# Reading a nanobody interface with a YlbF family regulator

The starting design is a 124-residue nanobody modelled against the helices of its target, a YlbF family regulator from Bacillota.

Target sequence: MDNVYDIAHELARALKESEQYKHYKHMKEKVSENEDLSEMINDFQEKNMAMQTQQMLDGTPTEELISQVQSLYQIVMADPLTAQYIQAEIAFTQVVSDIYGILGEVIRVE

Starting nanobody: EVQLVESGGGLVQPGGSLRLSCAASGFPFGLLNFGWFRQAPGQEREFVALISWDGDFTDYSDSAKGRFTISRDNAKNTVYLQMNSLKPEDTGVYFCAAVIYLGGSLPQNPEVYWGQGTQVTVSS

Structure prediction before any mutation:
Amino acid sequence: MDNVYDIAHELARALKESEQYKHYKHMKEKVSENEDLSEMINDFQEKNMAMQTQQMLDGTPTEELISQVQSLYQIVMADPLTAQYIQAEIAFTQVVSDIYGILGEVIRVE
Amino acid sequence: EVQLVESGGGLVQPGGSLRLSCAASGFPFGLLNFGWFRQAPGQEREFVALISWDGDFTDYSDSAKGRFTISRDNAKNTVYLQMNSLKPEDTGVYFCAAVIYLGGSLPQNPEVYWGQGTQVTVSS
Repeated sequence: MDNVYDIAHELARALKESEQYKHYKHMKEKVSENEDLSEMINDFQEKNMAMQTQQMLDGTPTEELISQVQSLYQIVMADPLTAQYIQAEIAFTQVVSDIYGILGEVIRVE
Repeated sequence: EVQLVESGGGLVQPGGSLRLSCAASGFPFGLLNFGWFRQAPGQEREFVALISWDGDFTDYSDSAKGRFTISRDNAKNTVYLQMNSLKPEDTGVYFCAAVIYLGGSLPQNPEVYWGQGTQVTVSS
């Protein structure tokens, strides 16, 4: 199995079988089943992205927005389910980033 | 380095529609948050729409709500802005922007990658 496409499919299967992928999918499903938790996560993500928008425009989010994001983050991390969801997201995105880092070594021409 | 190339701009009459495209390369598309911004002559660049890395969250400026839709197609490494019911005040250069997302993190001063822009002109 030395065809690059066959190996890419094996990598995709390995990623789908990883603890990080499974845990992320599981926690995403558990949060989606609970309207209050889903709303909590949505509110946090919405404010986080609003802060990112301000950073894109002028590089300095307002003090009020920073405080709102920090407050929502504390609330999210205090609930065991939403905290596990955020931690699972971090772990999964890190695995994806690591895989693309490996591929990036080959793709970079210089 | 994330590279972004916008297309789809043009001249359109009031009430018309355009779909802008932003093709991304140089970094995993699925780990990028994207935004559309615009700049009219003599004005500051302003926010239009934002879409998260996983597509689950979108946000729009007040002027874009109800008329514009941001979307992403991971298979084509492309973000779209569907603009309907266009008005003369929508005229400007539209820029695609991207930021790398690494789950849960609240980055301080993230690097923002910009395209070169595509011109949209709404006039009769």

All three binding loops take part. CDR1 lies against target Thr93, Val96, Ser97 and Tyr100. CDR2 sets Trp53 against target Tyr24 and pairs Asp54 and Asp56 with target Lys28. CDR3 runs from target Gln52 and Met56 across to Glu89, while framework Phe37 and Phe47 rest on target Thr53.

Residues are numbered sequentially along each chain, not by an antibody scheme, and every mutation is in the nanobody. All structures here, and all verdicts on whether binding rises, falls or holds, are computed rather than measured.

## Around target Met56 and Lys28

Problem 1: The starting design is the current lead. What does p.Val99Ala do to it?

Solution: It ranks worse. Val99, at the base of CDR3, touches target Gln52 and Met56, whereas alanine reaches only Gln52. Lost hydrophobic packing probably outweighs the new contacts of binder Leu106 and Pro107 with target Tyr73 and Val69.

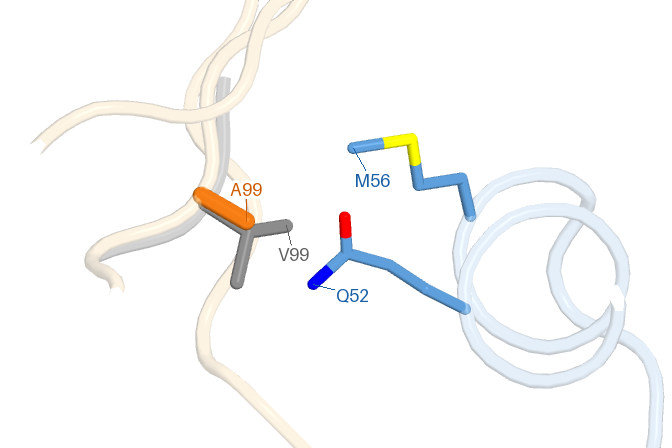
The p.Val99Ala site beside target Gln52 and Met56, with the old side chain gray, the new one orange and target residues blue. The close-ups each come from a single predicted structure, whose polar contacts are dashed; the text counts only contacts that most of the models share.

Problem 2: How does p.Asp56Leu/p.Val112Gly compare with the current lead?

Solution: Predicted binding is far weaker. Leucine cannot keep Asp56's salt bridge to target Lys28, and glycine lacks the side chain that CDR3 Val112 rests on target Met56. The variant cannot be placed reliably on the target, so either loss may matter.

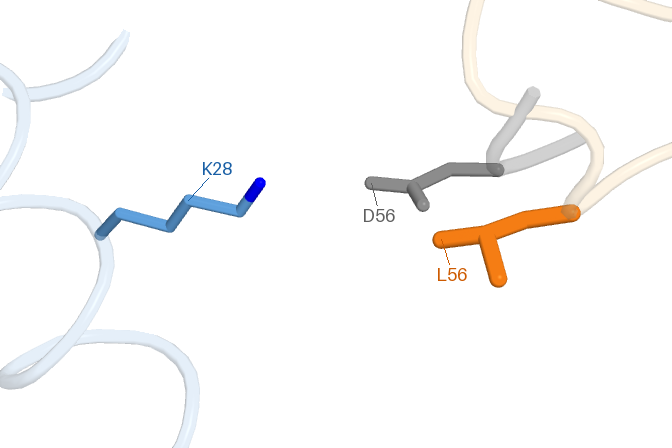
The p.Asp56Leu site with target Lys28.

Problem 3: What follows from p.Asp56Tyr/p.Asn109Met?

Solution: The design ranks far worse, with no dependable binding geometry. Tyrosine removes the charge facing target Lys28, while CDR3 Asn109 only grazes target Gln55 in the current lead. The salt bridge is a plausible cause, but this round does not isolate it.

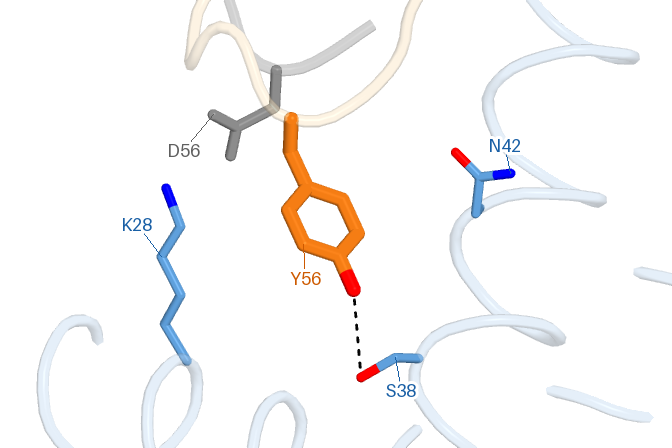
Target Lys28, Ser38 and Asn42 around p.Asp56Tyr.

Problem 4: Where does the CDR3 pair p.Gly104Val/p.Val112Leu rank?

Solution: Far worse, and its placement is uncertain. In the current lead, Gly104's backbone hydrogen-bonds to target Glu89 and Val112 meets target Met56. Added bulk may be hard to accommodate at either position.

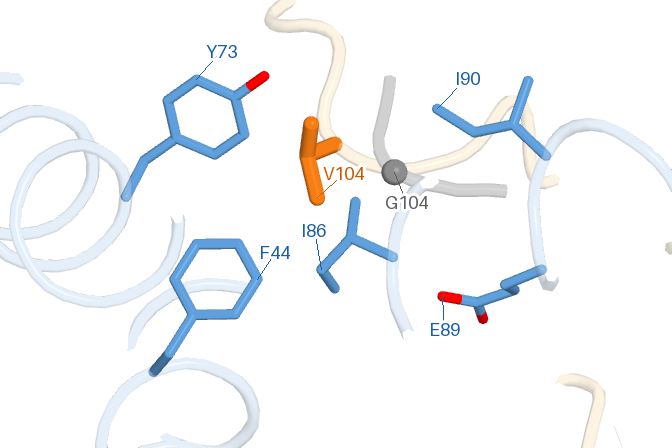
The p.Gly104Val site among target Phe44, Tyr73, Ile86 and Glu89.

Problem 5: What is the effect of p.Asp56Gly/p.Thr58Ala in CDR2?

Solution: Predicted binding weakens. Gly56 gives up the salt bridge to target Lys28, and position 58 has no lasting target contact before or after. The missing charge is the likelier explanation, although either mutation could alter the loop.

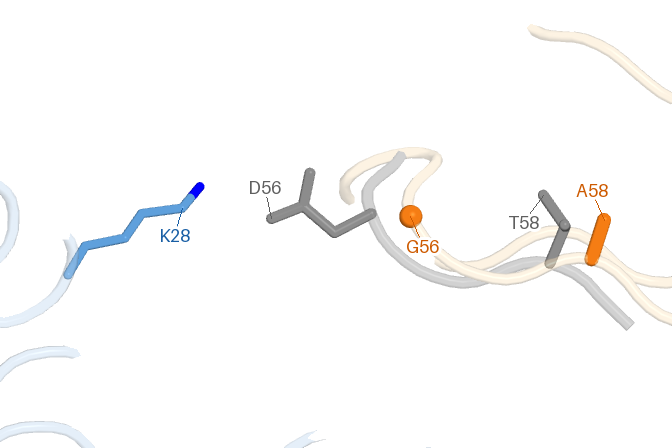
The p.Asp56Gly/p.Thr58Ala sites with target Lys28.

## The loops facing target Gln52, Glu89 and Thr93

Problem 6: How does p.Asn33Tyr/p.Gly104Leu fare?

Solution: It ranks far worse and yields no trustworthy complex. CDR1 Asn33 originally hydrogen-bonds to target Gln52, as Gly104's backbone does to target Glu89. Larger residues could disrupt either close approach.

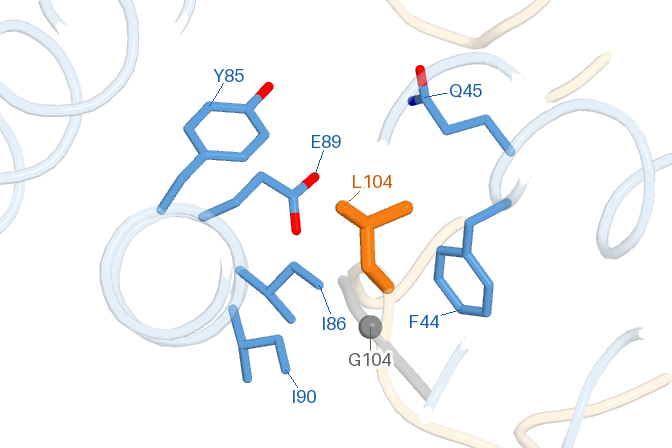
Target Phe44, Tyr85, Ile86 and Glu89 around p.Gly104Leu.

Problem 7: What happens with p.Ile51Met/p.Asp54Pro in CDR2?

Solution: Modelled binding is far weaker, and the arrangement is unresolved. Ile51 scarcely reaches target Met49, while Asp54 pairs with target Lys28 close to the like-charged Glu89. Proline would remove that repulsion, but it also sacrifices the salt bridge and may distort the backbone.

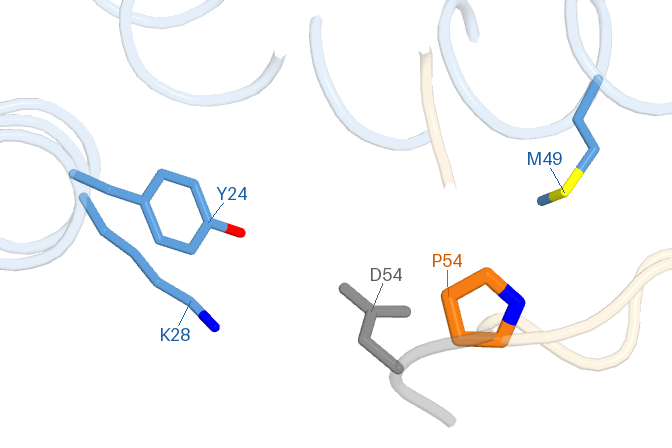
The p.Asp54Pro site with target Tyr24, Lys28 and Met49.

Problem 8: How does p.Gly103Asp alone change the ranking?

Solution: The design ranks worse. CDR3 Gly103's backbone hydrogen bond to target Thr93 gives way to aspartate lying against target Ile90, a poor partner for a charge. Binder Gly104 also loses its bond to target Glu89, and binder Val99 leaves target Gln52, suggesting a shifted loop.

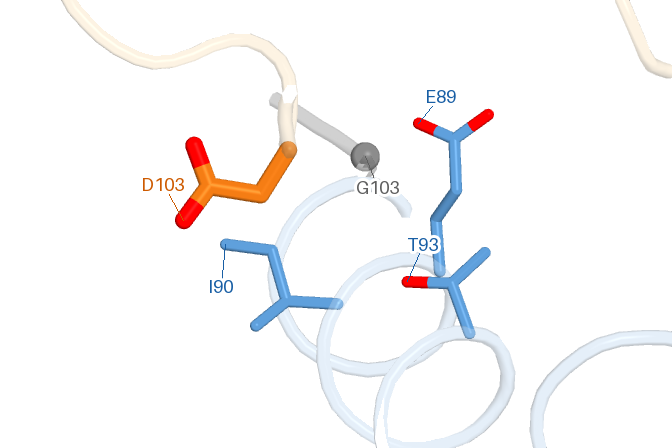
Target Glu89, Ile90 and Thr93 around p.Gly103Asp.

Problem 9: What about p.Trp53Arg/p.Gly103Trp?

Solution: This pair ranks far worse, with no credible fit to inspect. Arginine replaces a broad ring lying on target Tyr24, Glu89 and Thr93, and tryptophan adds bulk where Gly103's backbone meets target Thr93. Either could spoil the fit.

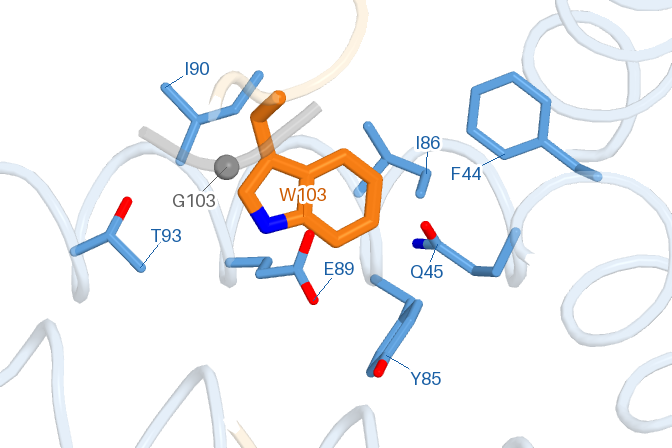
The p.Gly103Trp site, with the variant laid onto the earlier design's pose, near target Phe44, Glu89, Ile90 and Thr93.

## Aromatic residues near target Met49 and Glu89

Problem 10: What does p.Phe57Ile do in CDR2?

Solution: It ranks about the same, so the starting design remains the current lead. Isoleucine keeps phenylalanine's contact with target Met49 and also touches Gln45 and Glu46. Hydrophobic bulk appears sufficient here, even without a ring.

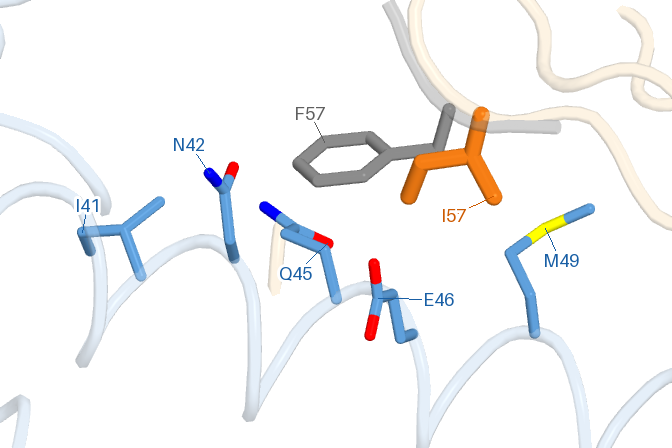
The p.Phe57Ile site with target Gln45, Glu46 and Met49.

Problem 11: And p.Tyr101Asn in CDR3?

Solution: Predicted binding becomes far weaker. Tyrosine both lies against target Glu89 and hydrogen-bonds to it, while asparagine, apparently too short, only brushes Glu89 and Thr93. Binder Trp53 and Asp54 gain hydrogen bonds, but Asn33 and Val99 lose their hold on target Gln52.

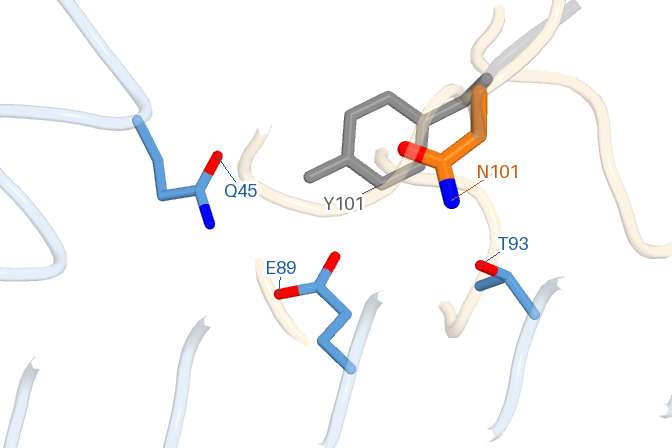
Target Gln45, Glu89 and Thr93 around p.Tyr101Asn.

## CDR1 and the middle of CDR3

Problem 12: How does p.Pro28Ala/p.Leu106Val compare?

Solution: It ranks far better and becomes the current lead, carrying both mutations forward. Leu106 lies against target Phe44, Asn48 and Val69; the shorter valine meets target Gln52 and hydrogen-bonds through its backbone to Asn48. The backbones of binder Gly104 and Leu102 now bond to target Asn48 and Thr93, respectively.

In CDR1, Ala28 largely gives up proline's contact with target Tyr100, but Gly30 gains a backbone hydrogen bond to that tyrosine, and Phe27 reaches target Leu103 and Ile107. Smaller residues may let both loops settle differently, though neither mutation can be credited alone.

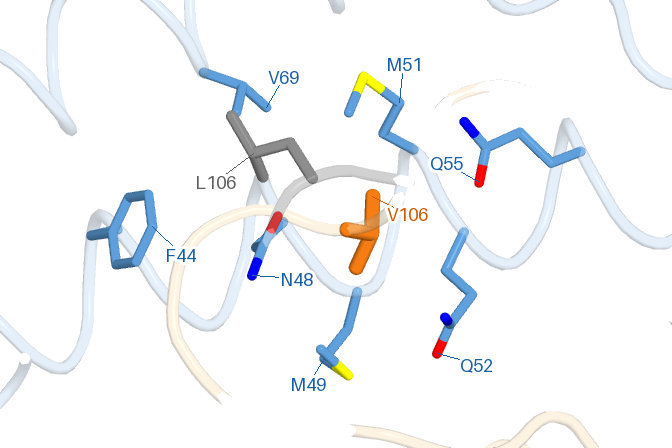
The p.Leu106Val site among target Phe44, Asn48, Gln52 and Val69.

Problem 13: What does p.Gly104Phe/p.Pro110Leu do to this current lead?

Solution: The result ranks far worse. Phe104 trades glycine's backbone bond to target Asn48 for packing against target Phe44, Tyr73, Ile86 and Glu89, while position 110 still touches target Gln55. Binder Phe27 leaves target Leu103 and Ile107, and binder Leu102 loses its bond to target Thr93. The added packing seems to come at the expense of the wider fit.

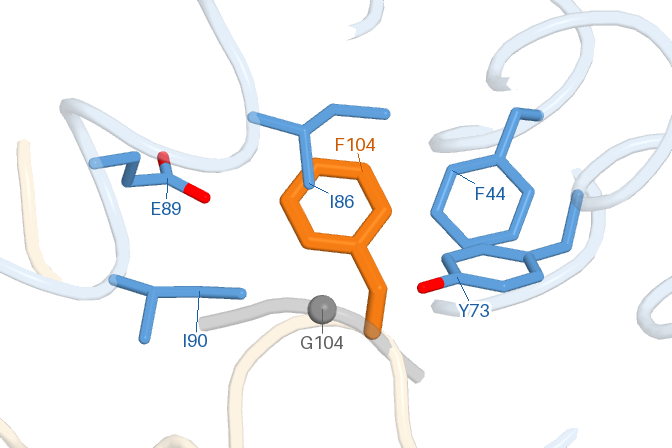
Target Phe44, Tyr73, Ile86 and Glu89 around p.Gly104Phe.

Problem 14: Where does p.Gln108Leu rank?

Solution: Better, making it the current lead. Gln108's backbone bond to target Gln55 is replaced by leucine packing against target Met51 and Ile66, a nonpolar patch that plausibly suits it. Binder Ser105 and Val106 also gain contacts with target Tyr73 and Met51, respectively.

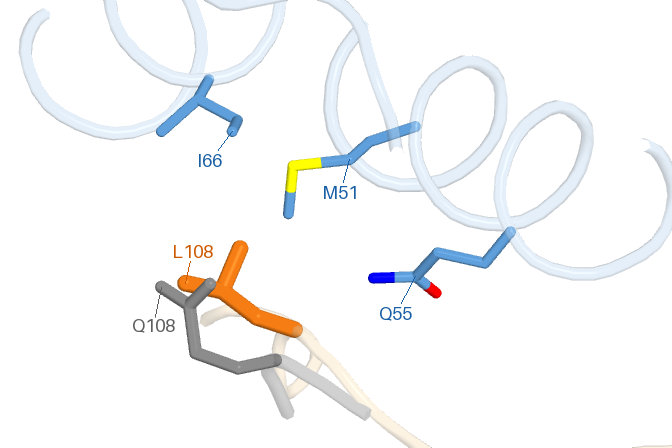
The p.Gln108Leu site with target Met51, Gln55 and Ile66.

Problem 15: What follows from p.Leu108Gly at the same position?

Solution: Computed binding is far weaker, so leucine stays. Glycine restores the backbone bond to target Gln55 but abandons Met51 and Ile66. Binder Leu102, Gly104 and Val106 lose their backbone bonds, although Gly103 gains one, suggesting that leucine also steadies the loop.

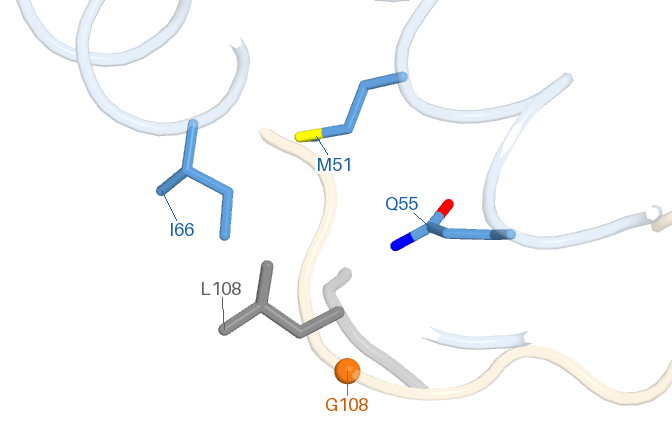
Target Met51, Gln55 and Ile66 around p.Leu108Gly.

## Across target Tyr24, Asn48 and Met56

Problem 16: How does p.Trp53Leu/p.Val112His fare?

Solution: It ranks far worse. Trp53 covers target Tyr24, Glu89, Phe92 and Thr93, whereas leucine finds no consistent contact. His112 still touches target Met56, but binder Leu102 and Gly104 lose their backbone bonds. Losing the ring is the more visible change, though histidine may contribute.

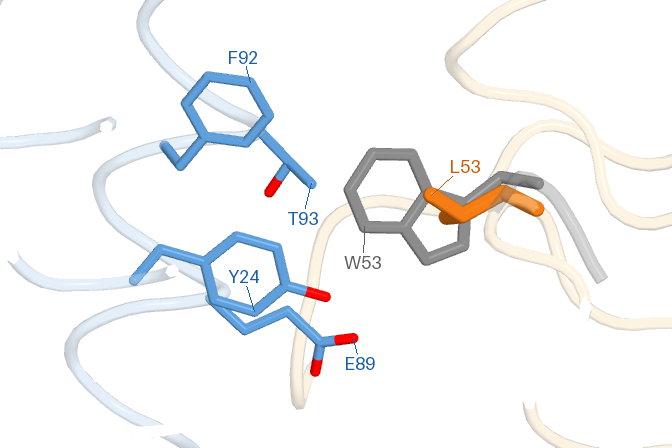
The p.Trp53Leu site with target Tyr24, Glu89, Phe92 and Thr93.

Problem 17: What is the effect of p.Gly104Ser alone?

Solution: Predicted binding is far weaker. Serine touches target Ile86, but the backbone bonds from binder positions 104 and 106 to target Asn48 disappear, and binder Leu108 leaves target Met51. Even a small side chain seems to disturb a loop shape that glycine allows.

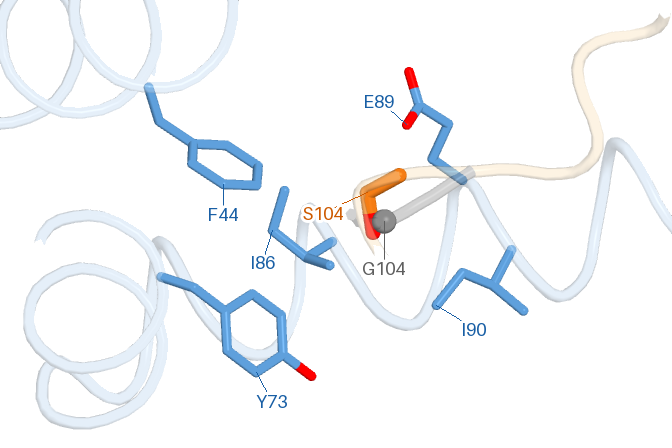
Target Phe44, Tyr73, Ile86 and Glu89 around p.Gly104Ser.

Problem 18: How does p.Val99Tyr compare with the current lead?

Solution: It ranks far worse. Tyrosine touches target Gln52 and Met56 just as valine does, so those contacts do not explain the result. Binder Asn33 and Leu102 lose their hydrogen bonds to target Gln52 and Thr93, perhaps because the ring displaces its neighbours.

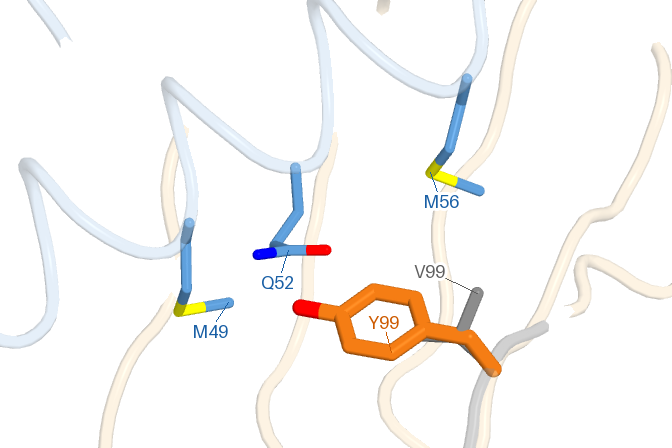
The p.Val99Tyr site with target Met49, Gln52 and Met56.

## The whole interface

The best design is p.Pro28Ala/p.Leu106Val/p.Gln108Leu, from round 14. It ranks far better than the start, and its interface is predicted with confidence.

Final nanobody: EVQLVESGGGLVQPGGSLRLSCAASGFAFGLLNFGWFRQAPGQEREFVALISWDGDFTDYSDSAKGRFTISRDNAKNTVYLQMNSLKPEDTGVYFCAAVIYLGGSVPLNPEVYWGQGTQVTVSS

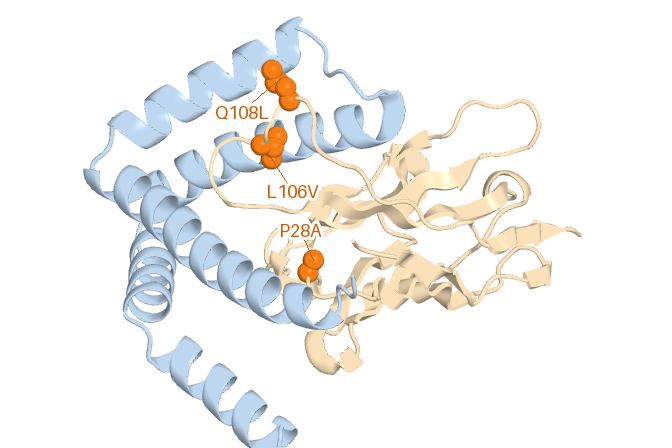
The final complex, with the target pale blue, the binder pale orange and side chains that differ from the start as orange spheres.

The predictions favor a CDR3 whose backbone lies close to the target, bonding through Leu102 to target Thr93, through Gly104 and Val106 to target Asn48, and through Pro107 to target Gln55. They prefer glycine at 103 and especially 104, a mid-sized valine at 99, tyrosine at 101 against target Glu89, and a hydrophobic leucine at 108 against target Met51 and Ile66. The compact Ala28 and Val106 are favored as a pair, with binder Phe27 reaching target Leu103 and Ile107.

In CDR2, the best-ranked designs keep the broad ring of Trp53 and acidic residues at 54 and 56 facing target Lys28, although that evidence comes from paired mutations. Position 57 accepts either phenylalanine or isoleucine against target Met49.

The predictions argue against adding side chains at the CDR3 glycines, shrinking or greatly enlarging Val99, shortening Tyr101 or stripping Leu108 of its side chain. They also suggest caution with any new local packing that costs contacts across the rest of the interface.